# Antibody Fv variants against coiled-coil domain-containing protein SCD2-like

Target, SCD2-like from Mesangiospermae: MKSPGDSKYMEAFELGQEESDDVFFKEAWLIYFWRRAKVHGVEEDIAEERLQFWISRSGQTPTSHDAVDVERGLIELRKLGIEQQLWEASRKEVEQASSAHIGNDVAETDSP

Starting Fv, with heavy (HC) and light (LC) chains each numbered sequentially: VH: QVQLQESGPGLVKPSETLSLTCTVSGFSIEFSFWHWVRQAPGKGLEWLGVILYRGFTEYNTPFTSRLTISVDTSKNQFSLKLSSVTAADTAVYYCARFGQRVLHHWGQGTLVTVSS VL: EIVLTQSPDFQSVTPKEKVTITCRASQSVSNILHWYQQKPDQSPKLLIKHTSTLHSGIPSRFSGSGSGTDFTLTINSLEAEDAATYYCQQFLLFPFTFGQGTKLEIK

Computed backbone of the complex, before any changes:
Amino acid sequence: MKSPGDSKYMEAFELGQEESDDVFFKEAWLIYFWRRAKVHGVEEDIAEERLQFWISRSGQTPTSHDAVDVERGLIELRKLGIEQQLWEASRKEVEQASSAHIGNDVAETDSP
Amino acid sequence: QVQLQESGPGLVKPSETLSLTCTVSGFSIEFSFWHWVRQAPGKGLEWLGVILYRGFTEYNTPFTSRLTISVDTSKNQFSLKLSSVTAADTAVYYCARFGQRVLHHWGQGTLVTVSS
Amino acid sequence: EIVLTQSPDFQSVTPKEKVTITCRASQSVSNILHWYQQKPDQSPKLLIKHTSTLHSGIPSRFSGSGSGTDFTLTINSLEAEDAATYYCQQFLLFPFTFGQGTKLEIK
């Protein structure tokens, strides 16, 4: 019936402006990176499920529970290394496109 | 609170590069998604692309070879460069911020005419 | 690419009439469809987000409905100030796309 941690569970409430804007940004971040993961074949099965999940949440008024959920989502994204894998994939695409401009670009490596 | 303002030349010659800058005030450019949208005279809205901090971009398909969107965090600005322009690129160009799950904040728009 | 097709392209209307504008998507956009109003020489203005949520400050005569591929913007009892061009937009998948627009003019 109740899960572990129910004693800390509070009724959801609507967020103030700044808190809502923070949730909106983090949701957009999660949708963006999961969408790109799907398109670039990075963790495809998880990416499809997570993209649908975060899209479904973006259609609802954000509450205090959404603030917690986006933080958990960002931790998951980091643990799976999604941003790093997409950065590597994007660099390969730039290198292929840049081969038509051989020798003009300075190759640089950026770290997250 | 958040304000966006486009700036740049209003006239560009064919085959040259169209270059615009959006200056953002009231919000740090590092903490949102920044879009360019255009509208040819008498026509509808056309989404061009988006940039996210650290250079992640997405461009509308017809523009992938000609469009570059970039961010200058020290000036709190993001920019658009569209190369090899033709008369078909004549339009009002808008910069916009993703907020409240939509393109909520828009600049006033700036007309760029491509003409000899 | 998700194509959004609006109907009608143009409509001349009388004040106080009910106006219905439709937007059909070439594939499902869930409920991630938004409506904007644009008056001449102005930037687009958000009316409705996520199909049916009225943006703050928008008069209640505006409403939205639909899901999946078929969406409707309704203006109950048109006001003269509602003469504008209306756009739907999907924000589900890149590239984000707009409908071609529906222009309303007052008779």

All structures and effects on binding are computed predictions, presumably reasonable but not measured.

## The aromatic face and its surroundings

HC Glu58→Gln, HC Gln100→Asn and LC Ile32→Leu together produced far looser predicted binding than the parent (the best design so far, here the starting Fv). Glu58 had packed against target Tyr32 and formed a salt bridge with target Arg36, Gln100 had rested on target Phe24, and Ile32 had grazed target Ser58. The variant could not be placed reliably. Losing the charge or shortening Gln100 may have mattered, but the effects could not be separated.

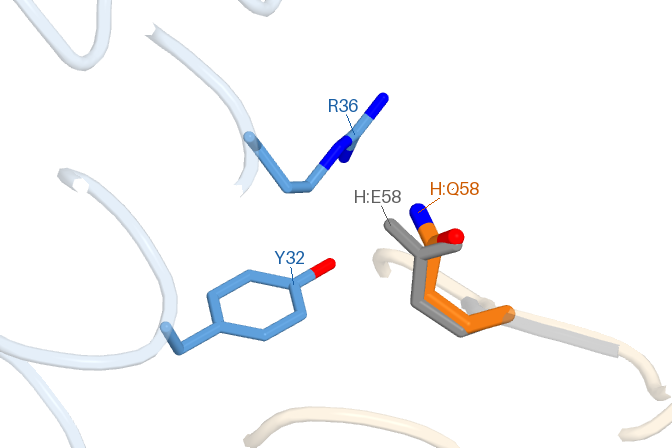
HC Glu58→Gln laid onto the parent's pose near target Tyr32 and Arg36, with the old side chain gray, the new one orange and target residues blue. Here and below, any dashes link polar atoms that lie close in one sampled model; the text goes by what most predictions agree on, which may be fewer bonds.

The predicted affinity of the LC Phe96→Thr variant came out far behind the parent's. Phe96 had made no consistent contact with the target, so contacts do not explain why the variant lacked a dependable pose. The ring may have supported neighbouring loops where HC and LC meet.

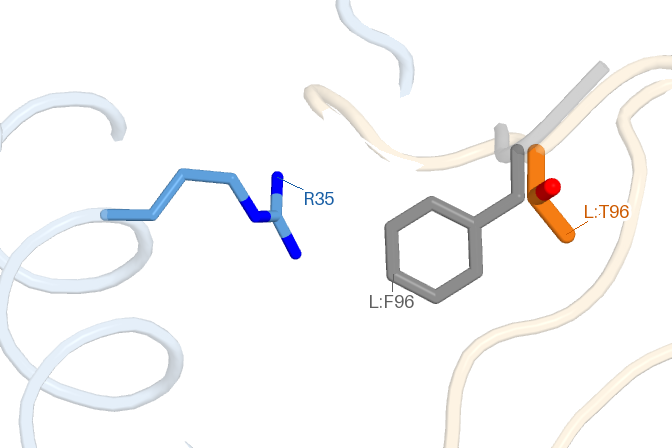
LC Phe96→Thr, shown with target Arg35.

In silico, the HC Phe33→Leu variant's affinity declined sharply relative to the parent. The ring had nestled among target Phe25, Ala28, Trp29 and Tyr32, on one face of a helix, and with leucine no clear binding mode emerged. Leucine is also hydrophobic, but probably lacked the broad, flat surface this aromatic patch needed.

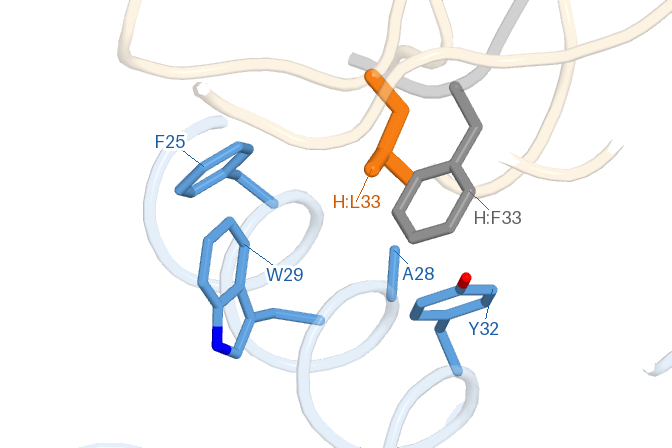
HC Phe33→Leu among target Phe25, Ala28, Trp29 and Tyr32.

There was reason to expect that HC Phe31→Arg, LC Leu93→Asp and LC Phe94→Tyr together made binding stronger. Phe31 and Leu93 had only brushed target Phe25 and Arg35, respectively, whereas Arg31 formed a salt bridge with target Asp22 and Asp93 formed one with target Arg35. Tyr94 kept the packing against target Tyr32 and Arg35, and the HC Thr57 backbone gained a hydrogen bond to target Tyr32. Trading underused hydrophobic groups for complementary charges plausibly helped, though no substitution was tested alone. This variant became the parent.

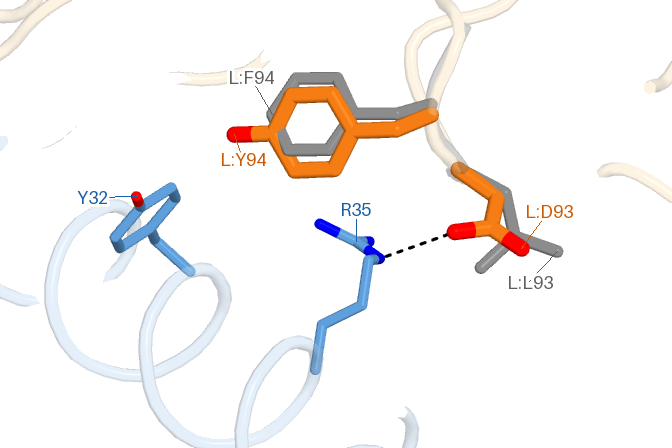
LC Phe94→Tyr and LC Leu93→Asp beside target Tyr32 and Arg35.

HC Leu52→Val with HC Arg54→Pro produced much tighter modelled binding than the parent. Leu52 had lain against target Trp29, Tyr32 and Phe33, while the smaller valine met target Phe25 and Trp29 in a shifted pose. Pro54 gave up the arginine's salt bridge to target Glu83 and made no lasting contact. Elsewhere, HC Phe27 settled against target Asp21, and LC His50 against target Ser58. A more compact, stiffer loop may have seated the Fv better, and both substitutions were carried forward.

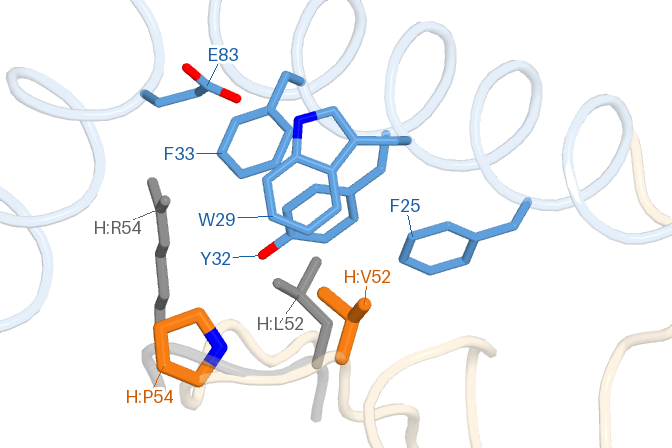
HC Leu52→Val and HC Arg54→Pro with target Phe25, Trp29, Tyr32, Phe33 and Glu83.

## The flanks at target Ile55 and Trp87

Set against the parent, the LC Leu92→Gln variant came out about even in computed affinity. The backbone hydrogen bond to target Arg35 survived, but leucine's packing against target Ile55 disappeared, as did the contact between HC Phe27 and target Asp21. Neither lost contact seemed essential, and the parent was kept.

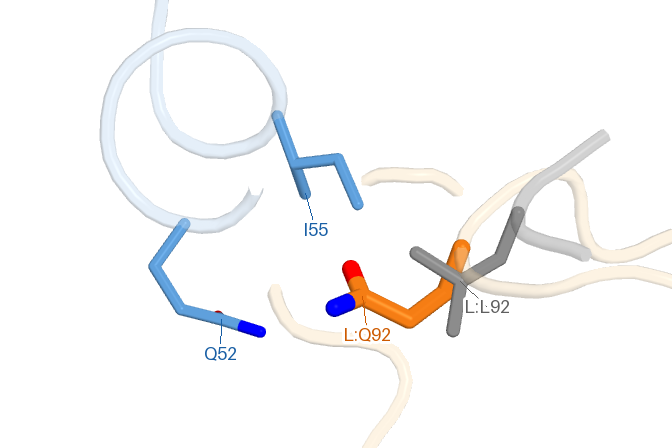
LC Leu92→Gln near target Gln52 and Ile55.

In silico, the affinity of the variant with HC Phe56→Leu and HC Thr57→Tyr fell far below the parent's. The pose moved, with Leu56 still touching target Tyr32, Phe33 and Trp87 and also reaching target Trp29. The backbone at HC position 57 kept its hydrogen bond to target Tyr32 but lost one to target Arg36. Leucine may have fitted the aromatic cluster less well despite its wider contacts, or the bulky tyrosine may have displaced the loop.

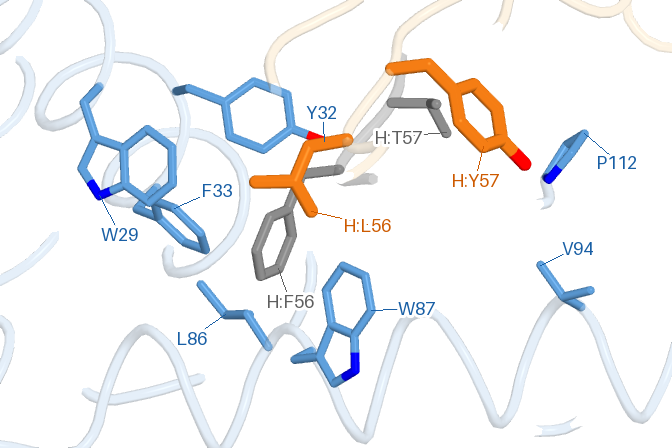
HC Phe56→Leu and HC Thr57→Tyr with target residues including Trp29, Tyr32, Phe33 and Trp87.

## The CDR3 loops

HC Arg97→His was expected to make binding weaker than the parent's. Arginine had only skimmed target Asp21, and histidine held no regular contact. Packing was also lost between HC Phe27 and target Asp21 and between LC His50 and target Ser58. The long, positive side chain may have attracted the acidic stretch of the target or braced the base of CDR-H3.

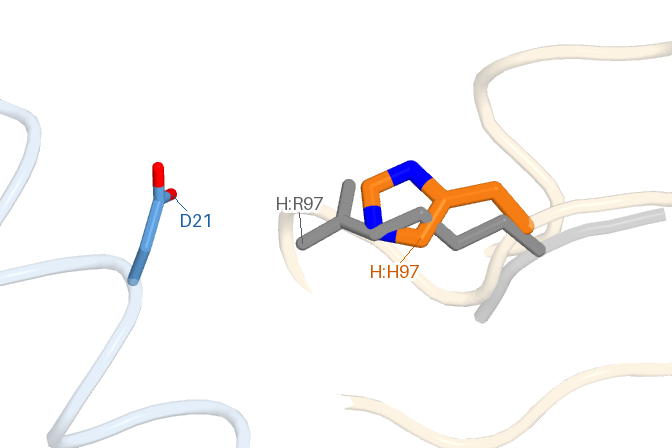
HC Arg97→His near target Asp21.

HC Arg97→Pro with LC Tyr94→Phe produced far looser predicted binding than the parent. Proline lost the light touch on target Asp21, and Phe94 kept target Arg35 but left target Tyr32. The pose changed, HC Phe27 came away from target Asp21, and HC Arg101 lost hydrogen bonds to the backbone of target Arg57 and Gln60. Proline could have distorted CDR-H3, although a contribution from the missing hydroxyl could not be excluded.

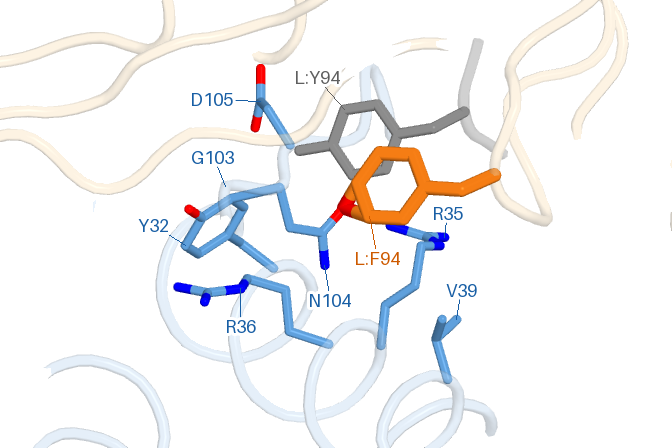
LC Tyr94→Phe with target residues including Tyr32, Arg35 and Arg36.

The modelled affinity of the variant combining HC Arg101→Gln and LC Tyr94→Gln came out roughly level with the parent's. Arg101 had packed against target Phe24 and Ser58, paired with target Glu27, and hydrogen-bonded to the backbone of target Arg57, Ser58 and Gln60. Gln101 kept the Ser58 packing and bonded to the target Phe24 backbone instead. Gln94 touched target Arg35 but no longer Tyr32, and LC His50 lost its hold on target Ser58. The contacts did not explain why so many losses cost so little. Neither substitution was kept.

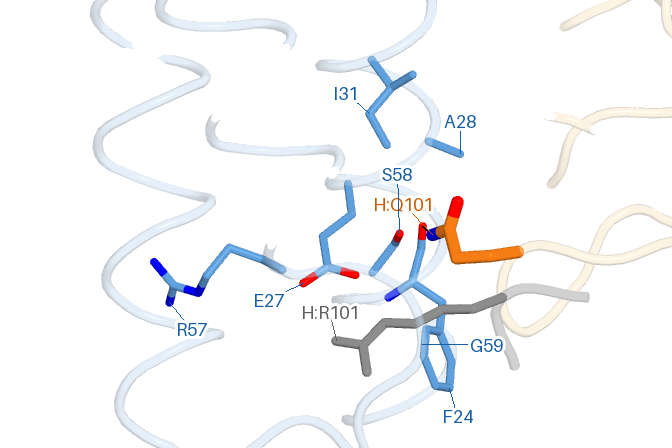
HC Arg101→Gln with target residues including Phe24, Glu27, Arg57 and Ser58.

## Along the target helix from Asp21 to Arg36

In silico, the HC Thr57→Val variant's affinity was on par with that of the parent, which was retained. Both residues hydrogen-bonded to target Tyr32 and Arg36 through their backbone. Valine has nearly the same branched shape as threonine, so the hydroxyl appeared dispensable.

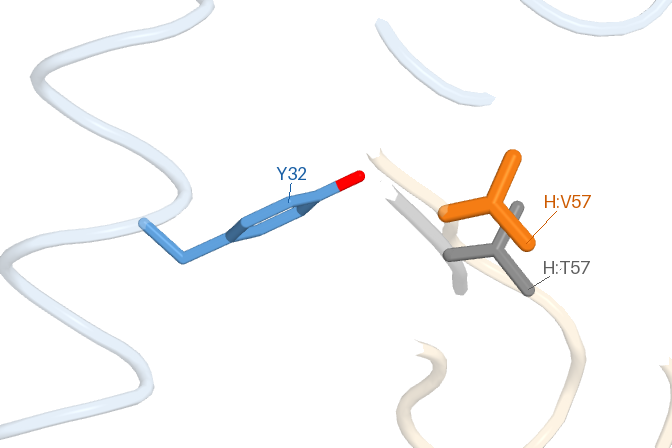
HC Thr57→Val beside target Tyr32.

There was reason to expect that HC Phe27→Tyr made binding neither stronger nor weaker. Packing against target Asp21 dwindled to a glancing contact, again suggesting that this interaction contributed little. The parent kept phenylalanine.

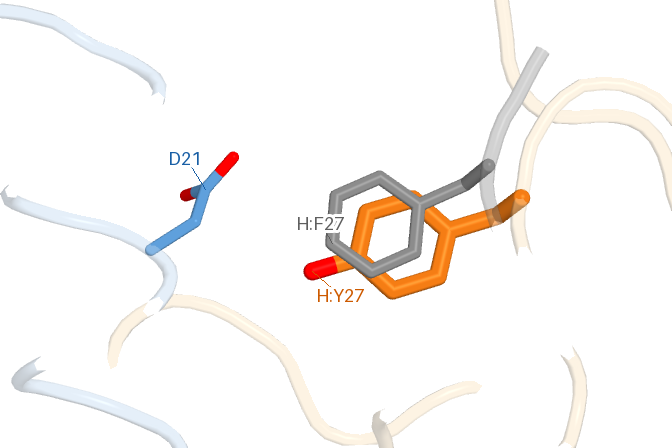
HC Phe27→Tyr beside target Asp21.

HC Arg31→Val with HC Ser32→Tyr produced much looser computed binding than the parent. Val31 leaned on target Phe25 in place of the salt bridge to target Asp22. Where serine had scarcely reached target Phe25, the new tyrosine packed against it and target Asp21, and hydrogen-bonded to the Asp21 backbone. HC Phe27 lost its contact there, and LC His50 lost its bond to the target Ser58 backbone. The missing charge or crowding by the tyrosine may have outweighed the added packing.

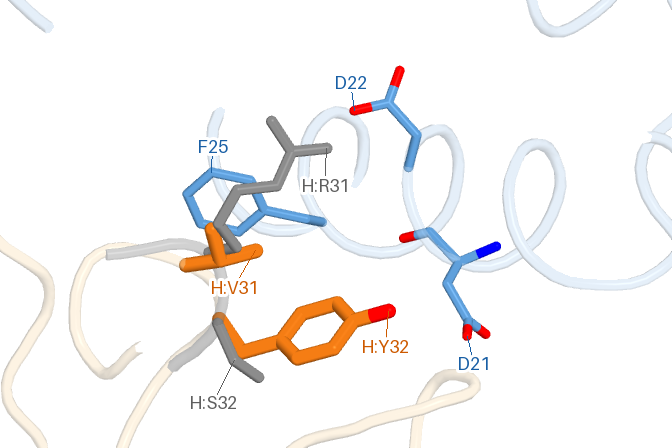
HC Ser32→Tyr and HC Arg31→Val with target Asp21, Asp22 and Phe25.

The predicted affinity of the HC Phe98→Glu variant came out ahead of the parent's. Phenylalanine had packed against target Ala28, which glutamate hardly reached. The pose shifted, however, giving salt bridges from HC Glu58 to target Arg35 and from HC Arg97 to target Asp21, plus a hydrogen bond from HC Gln100 to target Glu27. HC Arg101 gave up its contacts with target Phe24, Glu27 and Arg57. The benefit therefore seemed indirect, with removal of the ring perhaps letting other polar groups pair more favourably. This variant became the parent.

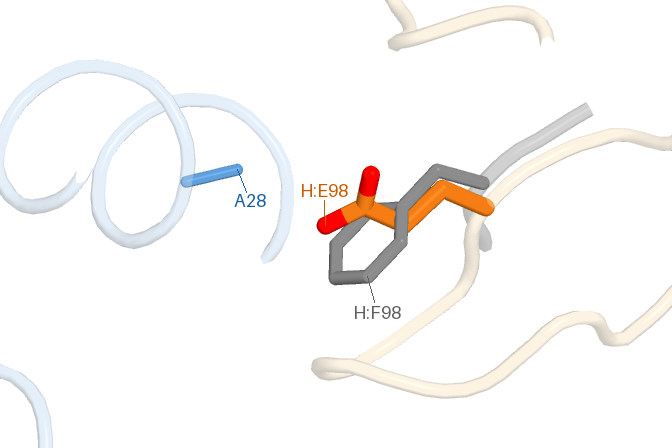
HC Phe98→Glu near target Ala28.

In silico, affinity dropped steeply from the parent's with HC Ser32→Gly and HC Phe33→Gln. Serine had made only marginal contact with target Phe25, while the ring had still occupied the patch of target Phe25, Ala28, Trp29 and Tyr32. The variant had no trustworthy pose. Given the earlier leucine result, losing the ring was the likelier cause, though glycine may also have loosened the loop.

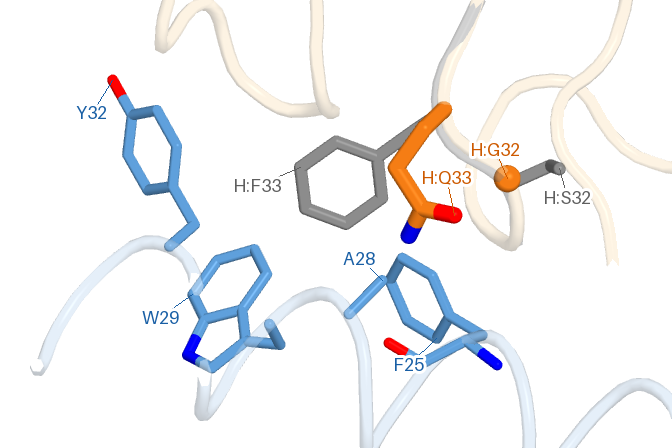
HC Phe33→Gln and HC Ser32→Gly laid onto the parent's pose, with target Phe25, Ala28, Trp29 and Tyr32.

HC Val52→Lys was expected to make binding far weaker than the parent's. Valine had sat against target Phe25 and Trp29, and the lysine variant could not be positioned with confidence. A long, charged side chain probably could neither fit nor stay solvated against these rings.

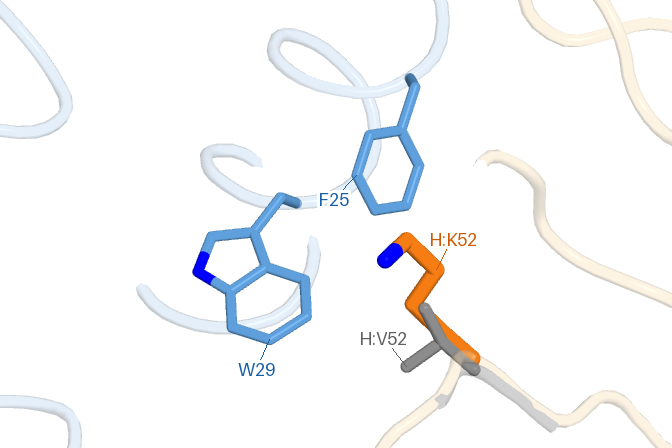
HC Val52→Lys laid onto the parent's pose, with target Phe25 and Trp29.

## The whole interface

The best design carried HC Phe31→Arg, Leu52→Val, Arg54→Pro and Phe98→Glu, with LC Leu93→Asp and Phe94→Tyr. Its interface was modelled with confidence, and its predicted binding was far stronger than that of the starting Fv.

Its sequence: VH: QVQLQESGPGLVKPSETLSLTCTVSGFSIERSFWHWVRQAPGKGLEWLGVIVYPGFTEYNTPFTSRLTISVDTSKNQFSLKLSSVTAADTAVYYCAREGQRVLHHWGQGTLVTVSS VL: EIVLTQSPDFQSVTPKEKVTITCRASQSVSNILHWYQQKPDQSPKLLIKHTSTLHSGIPSRFSGSGSGTDFTLTINSLEAEDAATYYCQQFLDYPFTFGQGTKLEIK

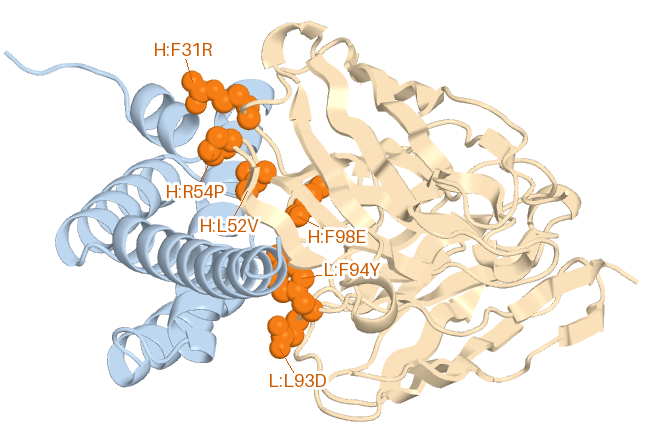
The whole final complex, with the target pale blue, the binder pale orange and side chains that differ from the start as orange spheres.

The predictions favored a hydrophobic centre against the target's aromatic face: phenylalanine at HC 33, compact valine at HC 52 (tested together with HC Pro54), and probably an aromatic ring at HC 56 against target Tyr32, Phe33 and Trp87.

Around that centre they favored complementary charges, with HC Glu58 and LC Asp93 facing target Arg35, and HC Arg97 facing target Asp21. HC Arg31 may also help, although its bridge to target Asp22 was not among the final contacts. At HC 98, glutamate was preferred to phenylalanine despite touching the target less. HC 27, 57 and 101 and LC 92 and 94 each tolerated at least one alternative.

The predictions argued against removing the ring at HC 33, putting lysine at HC 52, replacing HC Arg97 with histidine or proline, and trimming LC Phe96 to threonine, even though that ring had no steady contact with the target in the starting Fv.